Researcher: The target is a nuclear transport factor 2 family protein from Chloroflexota, possibly one domain of it: MRRFLLTIFASLILTACAQGDAAEVVEKYLEAKVASDADQLVSLSCKDWEAQAQLDAAPFESVDAEIQDMSCKADGESGEYTLVKCEGKIVVAYRGESREFNLNESTYRAIEEDGEWKMCGEQ

The starting nanobody, numbered sequentially along its chain, is: DVQLVESGGGVVQPGGSLRLSCVASGYTGNPELIGWYRQAPGKEREKVAHIVFGVIEVYADSAKGRFTISRDESKNTVYLQMNSLRPEDTAAYYCRAIYVRLAKEYWGQGTLVTVSS

Modeller: All structures and binding effects here are computed, and would need confirming by experiment.

Researcher: What does L33I/V55L/I56M/Y59F do to the starting binder?

Modeller: It is a far poorer predicted binder, with no reliable placement on the target. Originally, L33 in CDR1 rests on target P59. In CDR2, V55 meets target R99, I56 lies against target V92, Y94, R99 and F101, and Y59's backbone hydrogen-bonds to target Y94. The mutations look conservative, so shape may matter here, but none can be singled out. The starting design remains the reference.

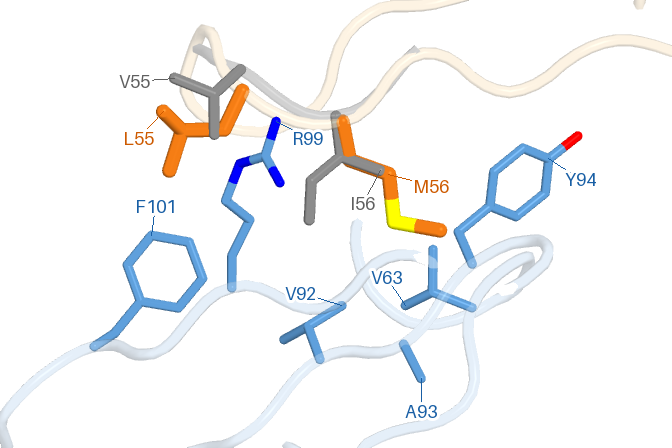
I56M and V55L overlaid on the earlier pose near target V92, Y94, R99 and F101, with old side chains gray, new ones orange and target residues blue. Here and below, any dashes link polar atoms that lie close in one sampled model; only those that persist from model to model count as bonds in the text.

Researcher: How about I56G/Y59H/I98F/R101I?

Modeller: This is predicted to be very damaging, and the binding pose is uncertain. Glycine removes the side chain that covers the target's strand residues, while phenylalanine adds bulk where I98 in CDR3 meets target L55. Either could contribute.

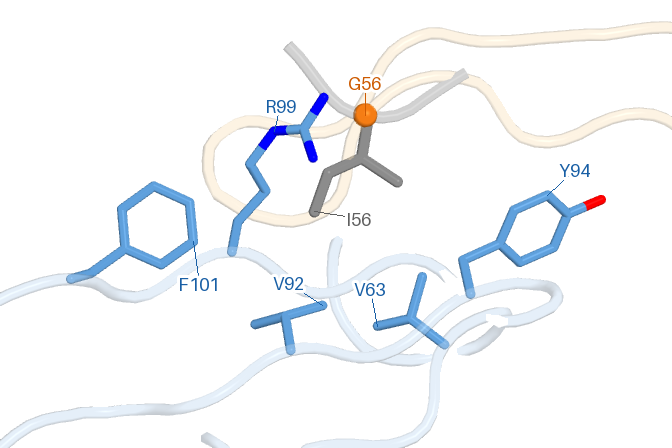
I56G overlaid on the earlier pose near target V92, Y94, R99 and F101.

Researcher: And V55K/I56V/V100I/A103P?

Modeller: The modelled interface deteriorates. The shorter V56 keeps only target Y94 of its four partners, and K55 hardly reaches target R99, whose positive charge it shares. In CDR3, residue 100 leaves the target's Q52, L55 and D56 for E122, and P103 loses most of alanine's helix contact. Small gains elsewhere apparently cannot compensate.

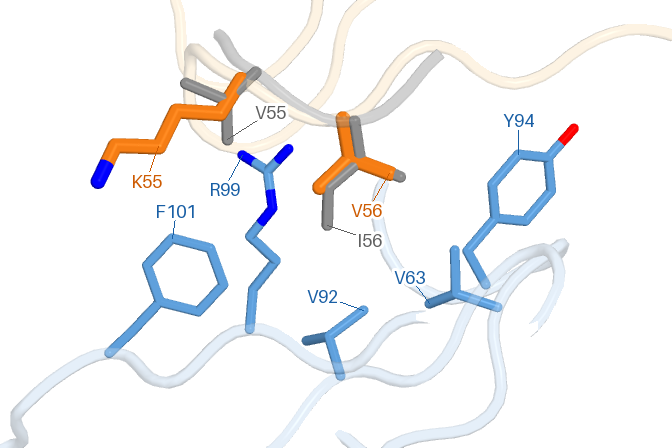
I56V and V55K beside target V92, Y94, R99 and F101.

Researcher: What about V52Q alone, in CDR2?

Modeller: It is expected to hurt badly, leaving no dependable pose. Valine sits against target P59, and a longer, polar side chain probably fits poorly against that nonpolar ring.

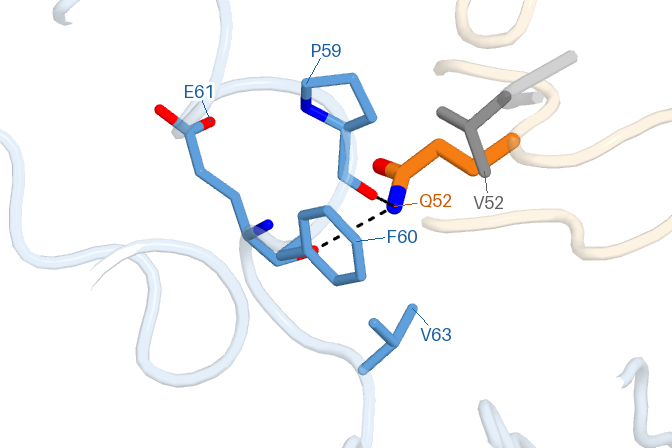
V52Q near target P59, F60, E61 and V63.

Researcher: What happens with V100Y?

Modeller: The modelled interaction gets stronger. Valine touches target Q52, L55 and D56, whereas tyrosine lies against target D56 and P59 and hydrogen-bonds to the D56 backbone. Its reach and polar tip plausibly help in this setting. Binder L33 also picks up target A58, and binder E105 picks up target L55. This candidate becomes the reference.

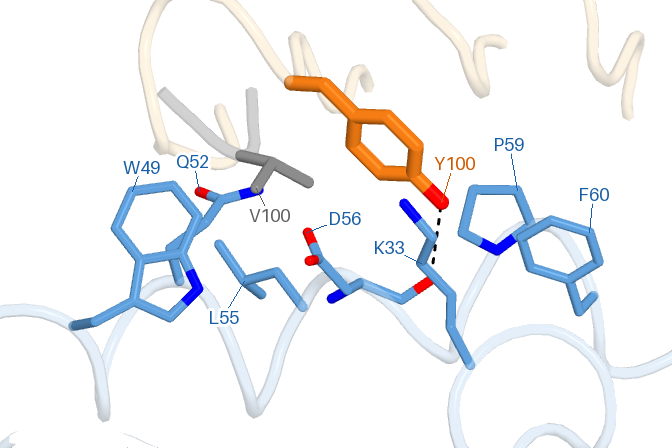
V100Y among target Q52, L55, D56 and P59.

Researcher: From there, what does L33F/I98V/Y100K give?

Modeller: A much poorer predicted binder. K100 loses tyrosine's hydrogen bond and packing, and although it forms a salt bridge with target E122, it comes close to the positive target K33. That trade may be costly. Binder F33 keeps leucine's partners and V98 stays peripheral, but neither is cleared.

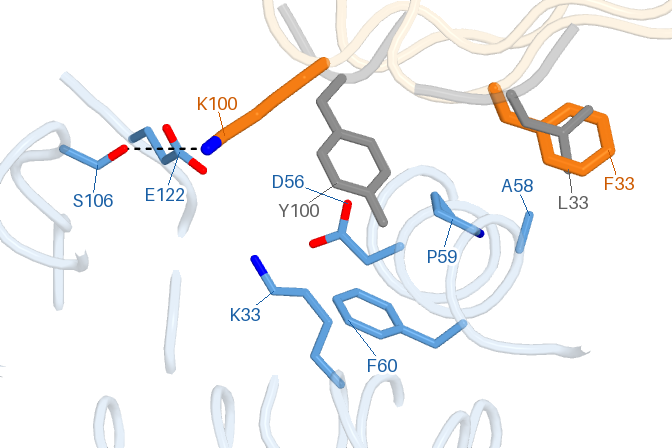
Y100K and L33F near target K33, D56, A58, P59 and E122.

Researcher: How does L33M/F53L/R101T/E105Y fare?

Modeller: The modelled interface deteriorates sharply, with no trustworthy pose. In the reference, binder L33 and F53 both touch target P59, F53 also meets target F60 and F101, and binder E105 rests on target L55. Several contacts are altered at once, so the cause is unresolved.

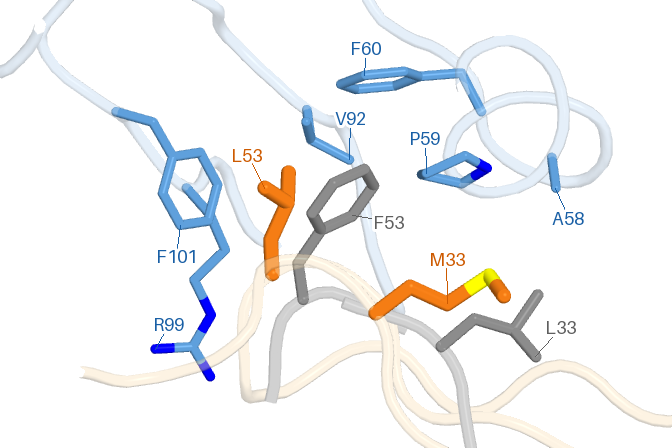
F53L and L33M near target A58, P59, F60 and F101.

Researcher: And F53V/G54D/I56F/V58A, all in CDR2?

Modeller: That is expected to hurt. The binder shifts, with V53 making no stable contact and A58 losing valine's hold on target Y94. F56 moves onto target F60, V63 and F101, partly taking over from F53, while D54 finds no partner. The salt bridge from framework K47 to target E61 goes, as does binder Y100's hydrogen bond, and new backbone bonds apparently do not make up for them.

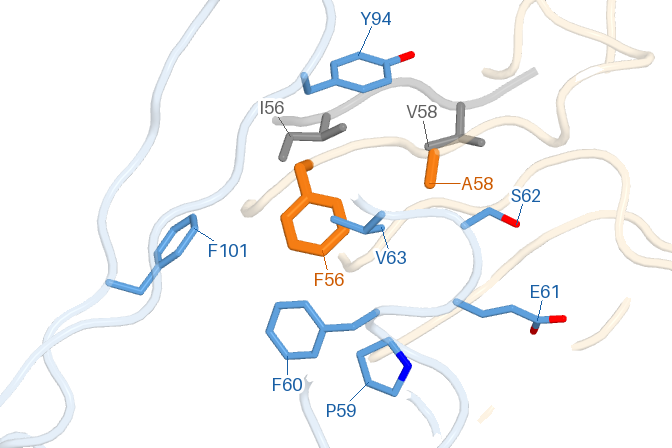
I56F and V58A near target F60, S62, V63, Y94 and F101.

Researcher: What about A103G by itself?

Modeller: It is predicted to be tolerated, with essentially no change. Alanine leans on target Q52, while glycine only grazes target Q52 and L55, so the methyl group seems dispensable. The reference stays.

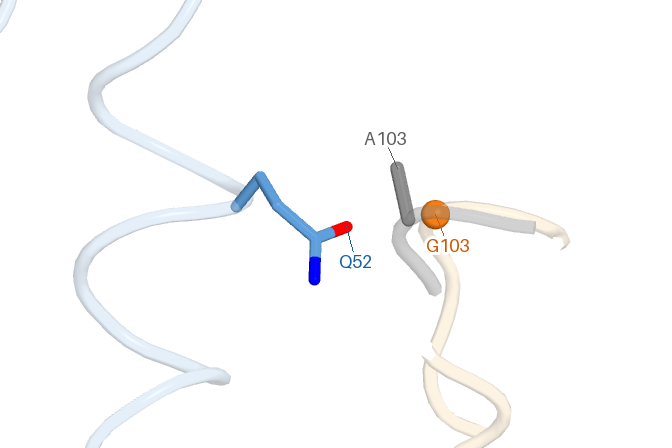
A103G beside target Q52.

Researcher: What comes of E32G/V52I/F53V/K104T?

Modeller: The modelled interaction gets much weaker, and no convincing pose emerges. Binder E32 and K104 only brush the target, so suspicion falls more on enlarging V52 and shrinking F53, which both contact target P59.

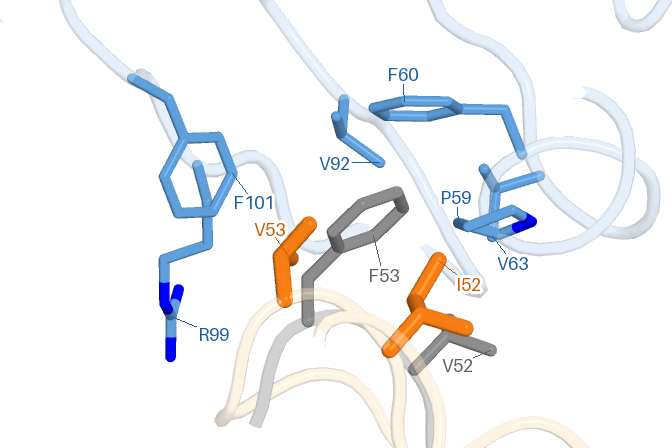
F53V and V52I near target P59, F60 and F101.

Researcher: How about V55D/E57K/Y59D/A103G?

Modeller: The modelled interface improves. D55 replaces valine's packing on target R99 with a salt bridge. D59 hydrogen-bonds to target Y94 and pairs with target R95, where tyrosine made little contact. K57 and G103 remain marginal. Since A103G alone is neutral, matching the two arginines with acids is the likeliest explanation, though neither aspartate is isolated. All four mutations enter the reference.

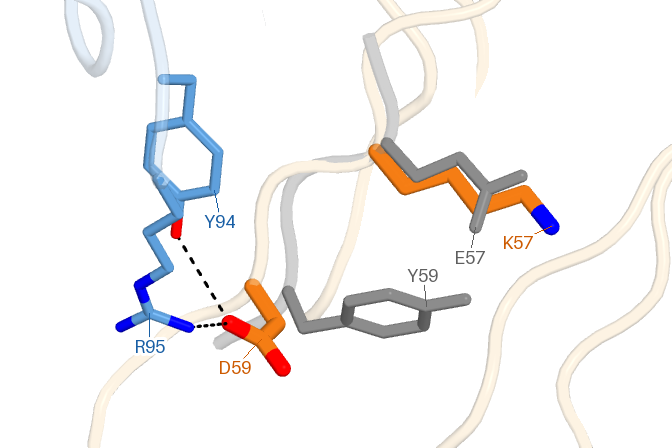
Y59D and E57K near target Y94 and R95.

Researcher: What does F53K/D55S/K104R do on that background?

Modeller: It is predicted to be severely damaging, and the binder has no well-defined placement. Lysine puts a charge where F53 meets the nonpolar target P59, F60, V92 and F101, and serine cannot form the salt bridge to target R99. Both are plausible costs.

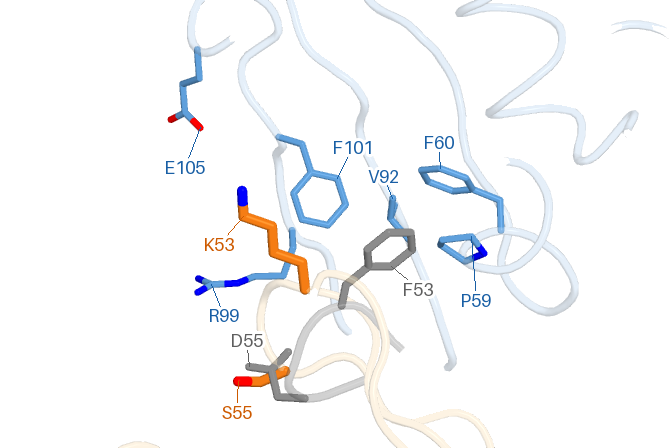
F53K and D55S near target P59, F60, V92, R99 and F101.

Researcher: And F53W/I56Y/E105I?

Modeller: This is a far poorer predicted binder, without a credible pose. Larger rings at binder positions 53 and 56 may crowd the target's patch around F60 and Y94, although changing binder E105 against target L55 could also matter.

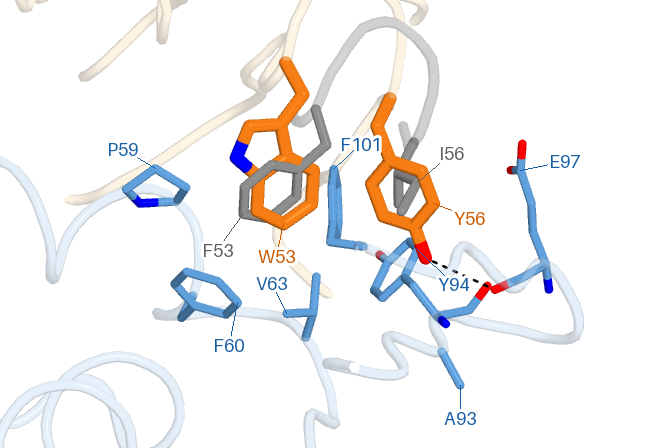
I56Y and F53W near target P59, F60, Y94 and F101.

Researcher: What about V52I/D55V/K57P?

Modeller: The modelled interaction weakens greatly, despite some added contacts. I52 reaches target V63 as well as P59, while V55 gives up the salt bridge to lie against target R99 and F101. P57 stays marginal, and binder F53 loses target V92. The missing charge pair may contribute, but the contacts do not fully explain so large a drop.

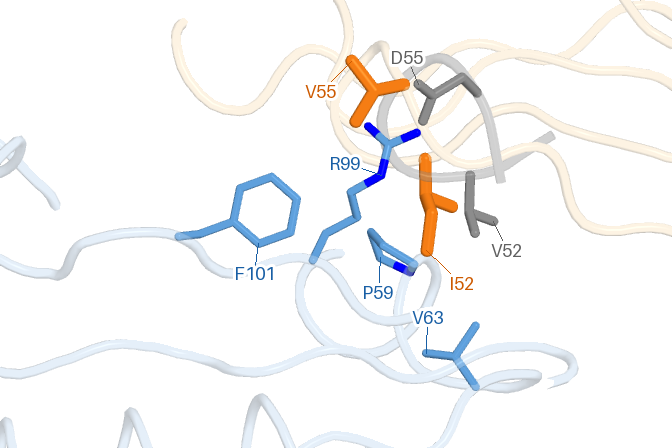
V52I and D55V near target P59, V63, R99 and F101.

Researcher: What does F53L do alone?

Modeller: It is predicted to be tolerated, about level with the reference, which keeps phenylalanine. Leucine retains target P59, F60, V92 and F101, suggesting that this site needs adequate hydrophobic bulk more than an aromatic ring. The earlier loss involving F53L may therefore come from its companion mutations.

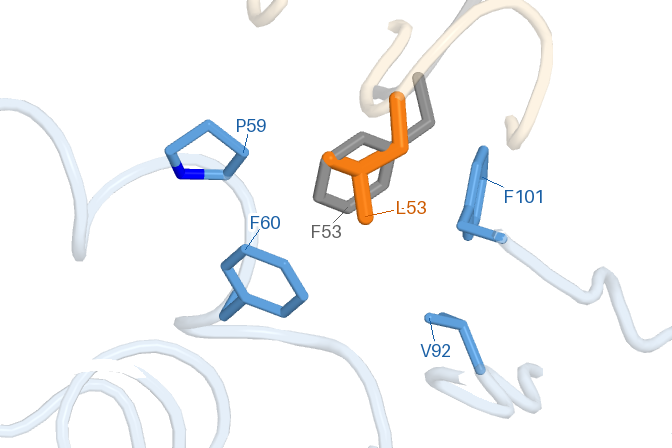
F53L against target P59, F60, V92 and F101.

Researcher: And K57P/D59Y/Y100V?

Modeller: Predicted binding is about unchanged, so the reference stands. Y59 loses the salt bridge to target R95 but has a backbone hydrogen bond to target Y94. V100 swaps tyrosine's hydrogen bond for packing on target Q52, L55 and D56, and P57 hardly makes contact. A new salt bridge from binder R101 to target E122 may offset the losses.

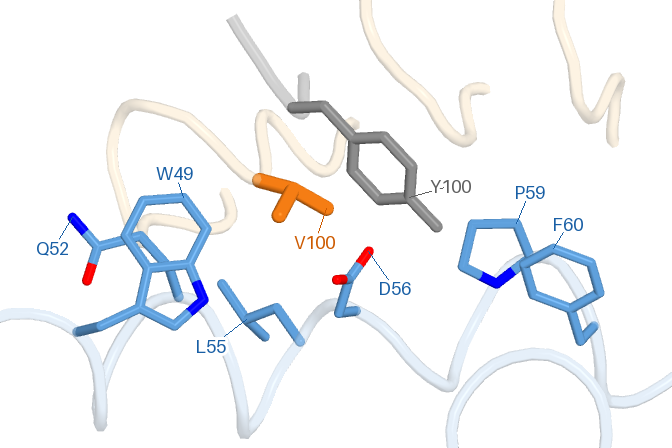
Y100V near target Q52, L55, D56 and P59.

Researcher: How does Y100V/R101Y/L102W fare?

Modeller: It is a better predicted binder and becomes the reference. V100 lies against target L55 and D56, without tyrosine's hydrogen bond. Binder positions 101 and 102 previously had no lasting contact, and now Y101 skims target W49, Q52 and E122, while W102 skims target Q52. Framework D61 gains a salt bridge with target R95. The light CDR3 contacts do not clearly explain the gain, and the best residue at 100 may depend on its neighbours.

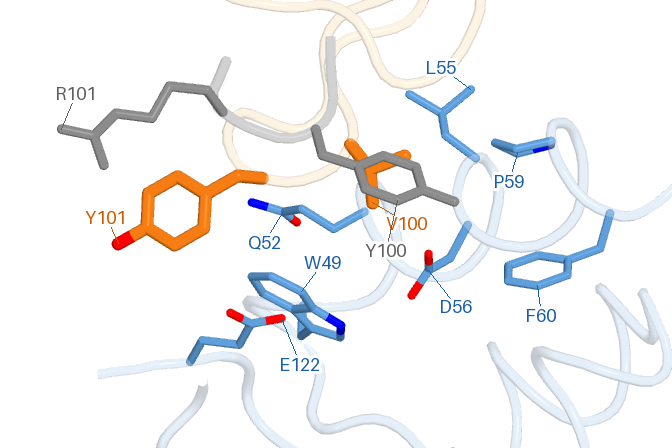
Y100V and R101Y near target W49, Q52, L55, D56 and E122.

Researcher: What about V52A/D55Q/I98V?

Modeller: It is expected to hurt substantially, and the pose becomes unreliable. Alanine and valine shorten the side chains that meet target P59 and L55, respectively, while glutamine removes the charge facing target R99. Their separate effects are unknown.

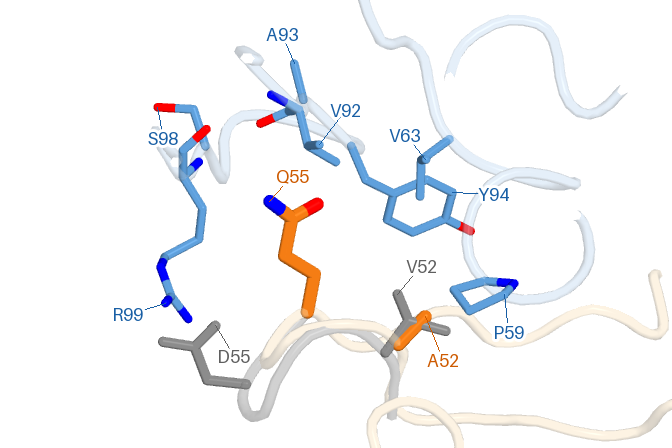
D55Q and V52A overlaid on the earlier pose near target P59, V63 and R99.

Researcher: Which design is best overall?

Modeller: The Y100V/R101Y/L102W candidate, a far better predicted binder than the start, with a confidently modelled interface. Its net mutations are V55D/E57K/Y59D/R101Y/L102W/A103G, giving: DVQLVESGGGVVQPGGSLRLSCVASGYTGNPELIGWYRQAPGKEREKVAHIVFGDIKVDADSAKGRFTISRDESKNTVYLQMNSLRPEDTAAYYCRAIYVYWGKEYWGQGTLVTVSS

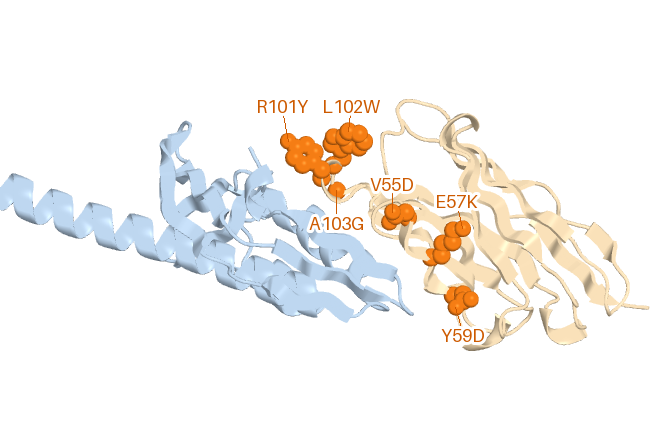
The final complex, with the target pale blue, the binder pale orange and side chains that differ from the start as orange spheres.

Researcher: What does this target want from a binder?

Modeller: The predictions favor a close hydrophobic fit flanked by complementary charges. Binder L33, V52 and F53 surround target P59, with F53 extending to target F60, V92 and F101, where leucine also serves. Binder I56 and V58 cover target Y94, while I98, V100 and E105 meet target L55. Around this core, they favor binder acids at 55, 59 and 61 facing target R99 and R95, and binder K47 opposite target E61.

CDR3 has some latitude, with valine or tyrosine at 100 depending on context, glycine acceptable at 103, and aromatics at 101 and 102 favored as part of a combination.

The clearest thing to avoid is glutamine at binder position 52. The predictions also discourage resizing the binder's L33, V52, I56 or I98, replacing L33 with isoleucine, putting valine, tryptophan or lysine at 53, and removing the acid at 55, though that evidence comes from combined mutations.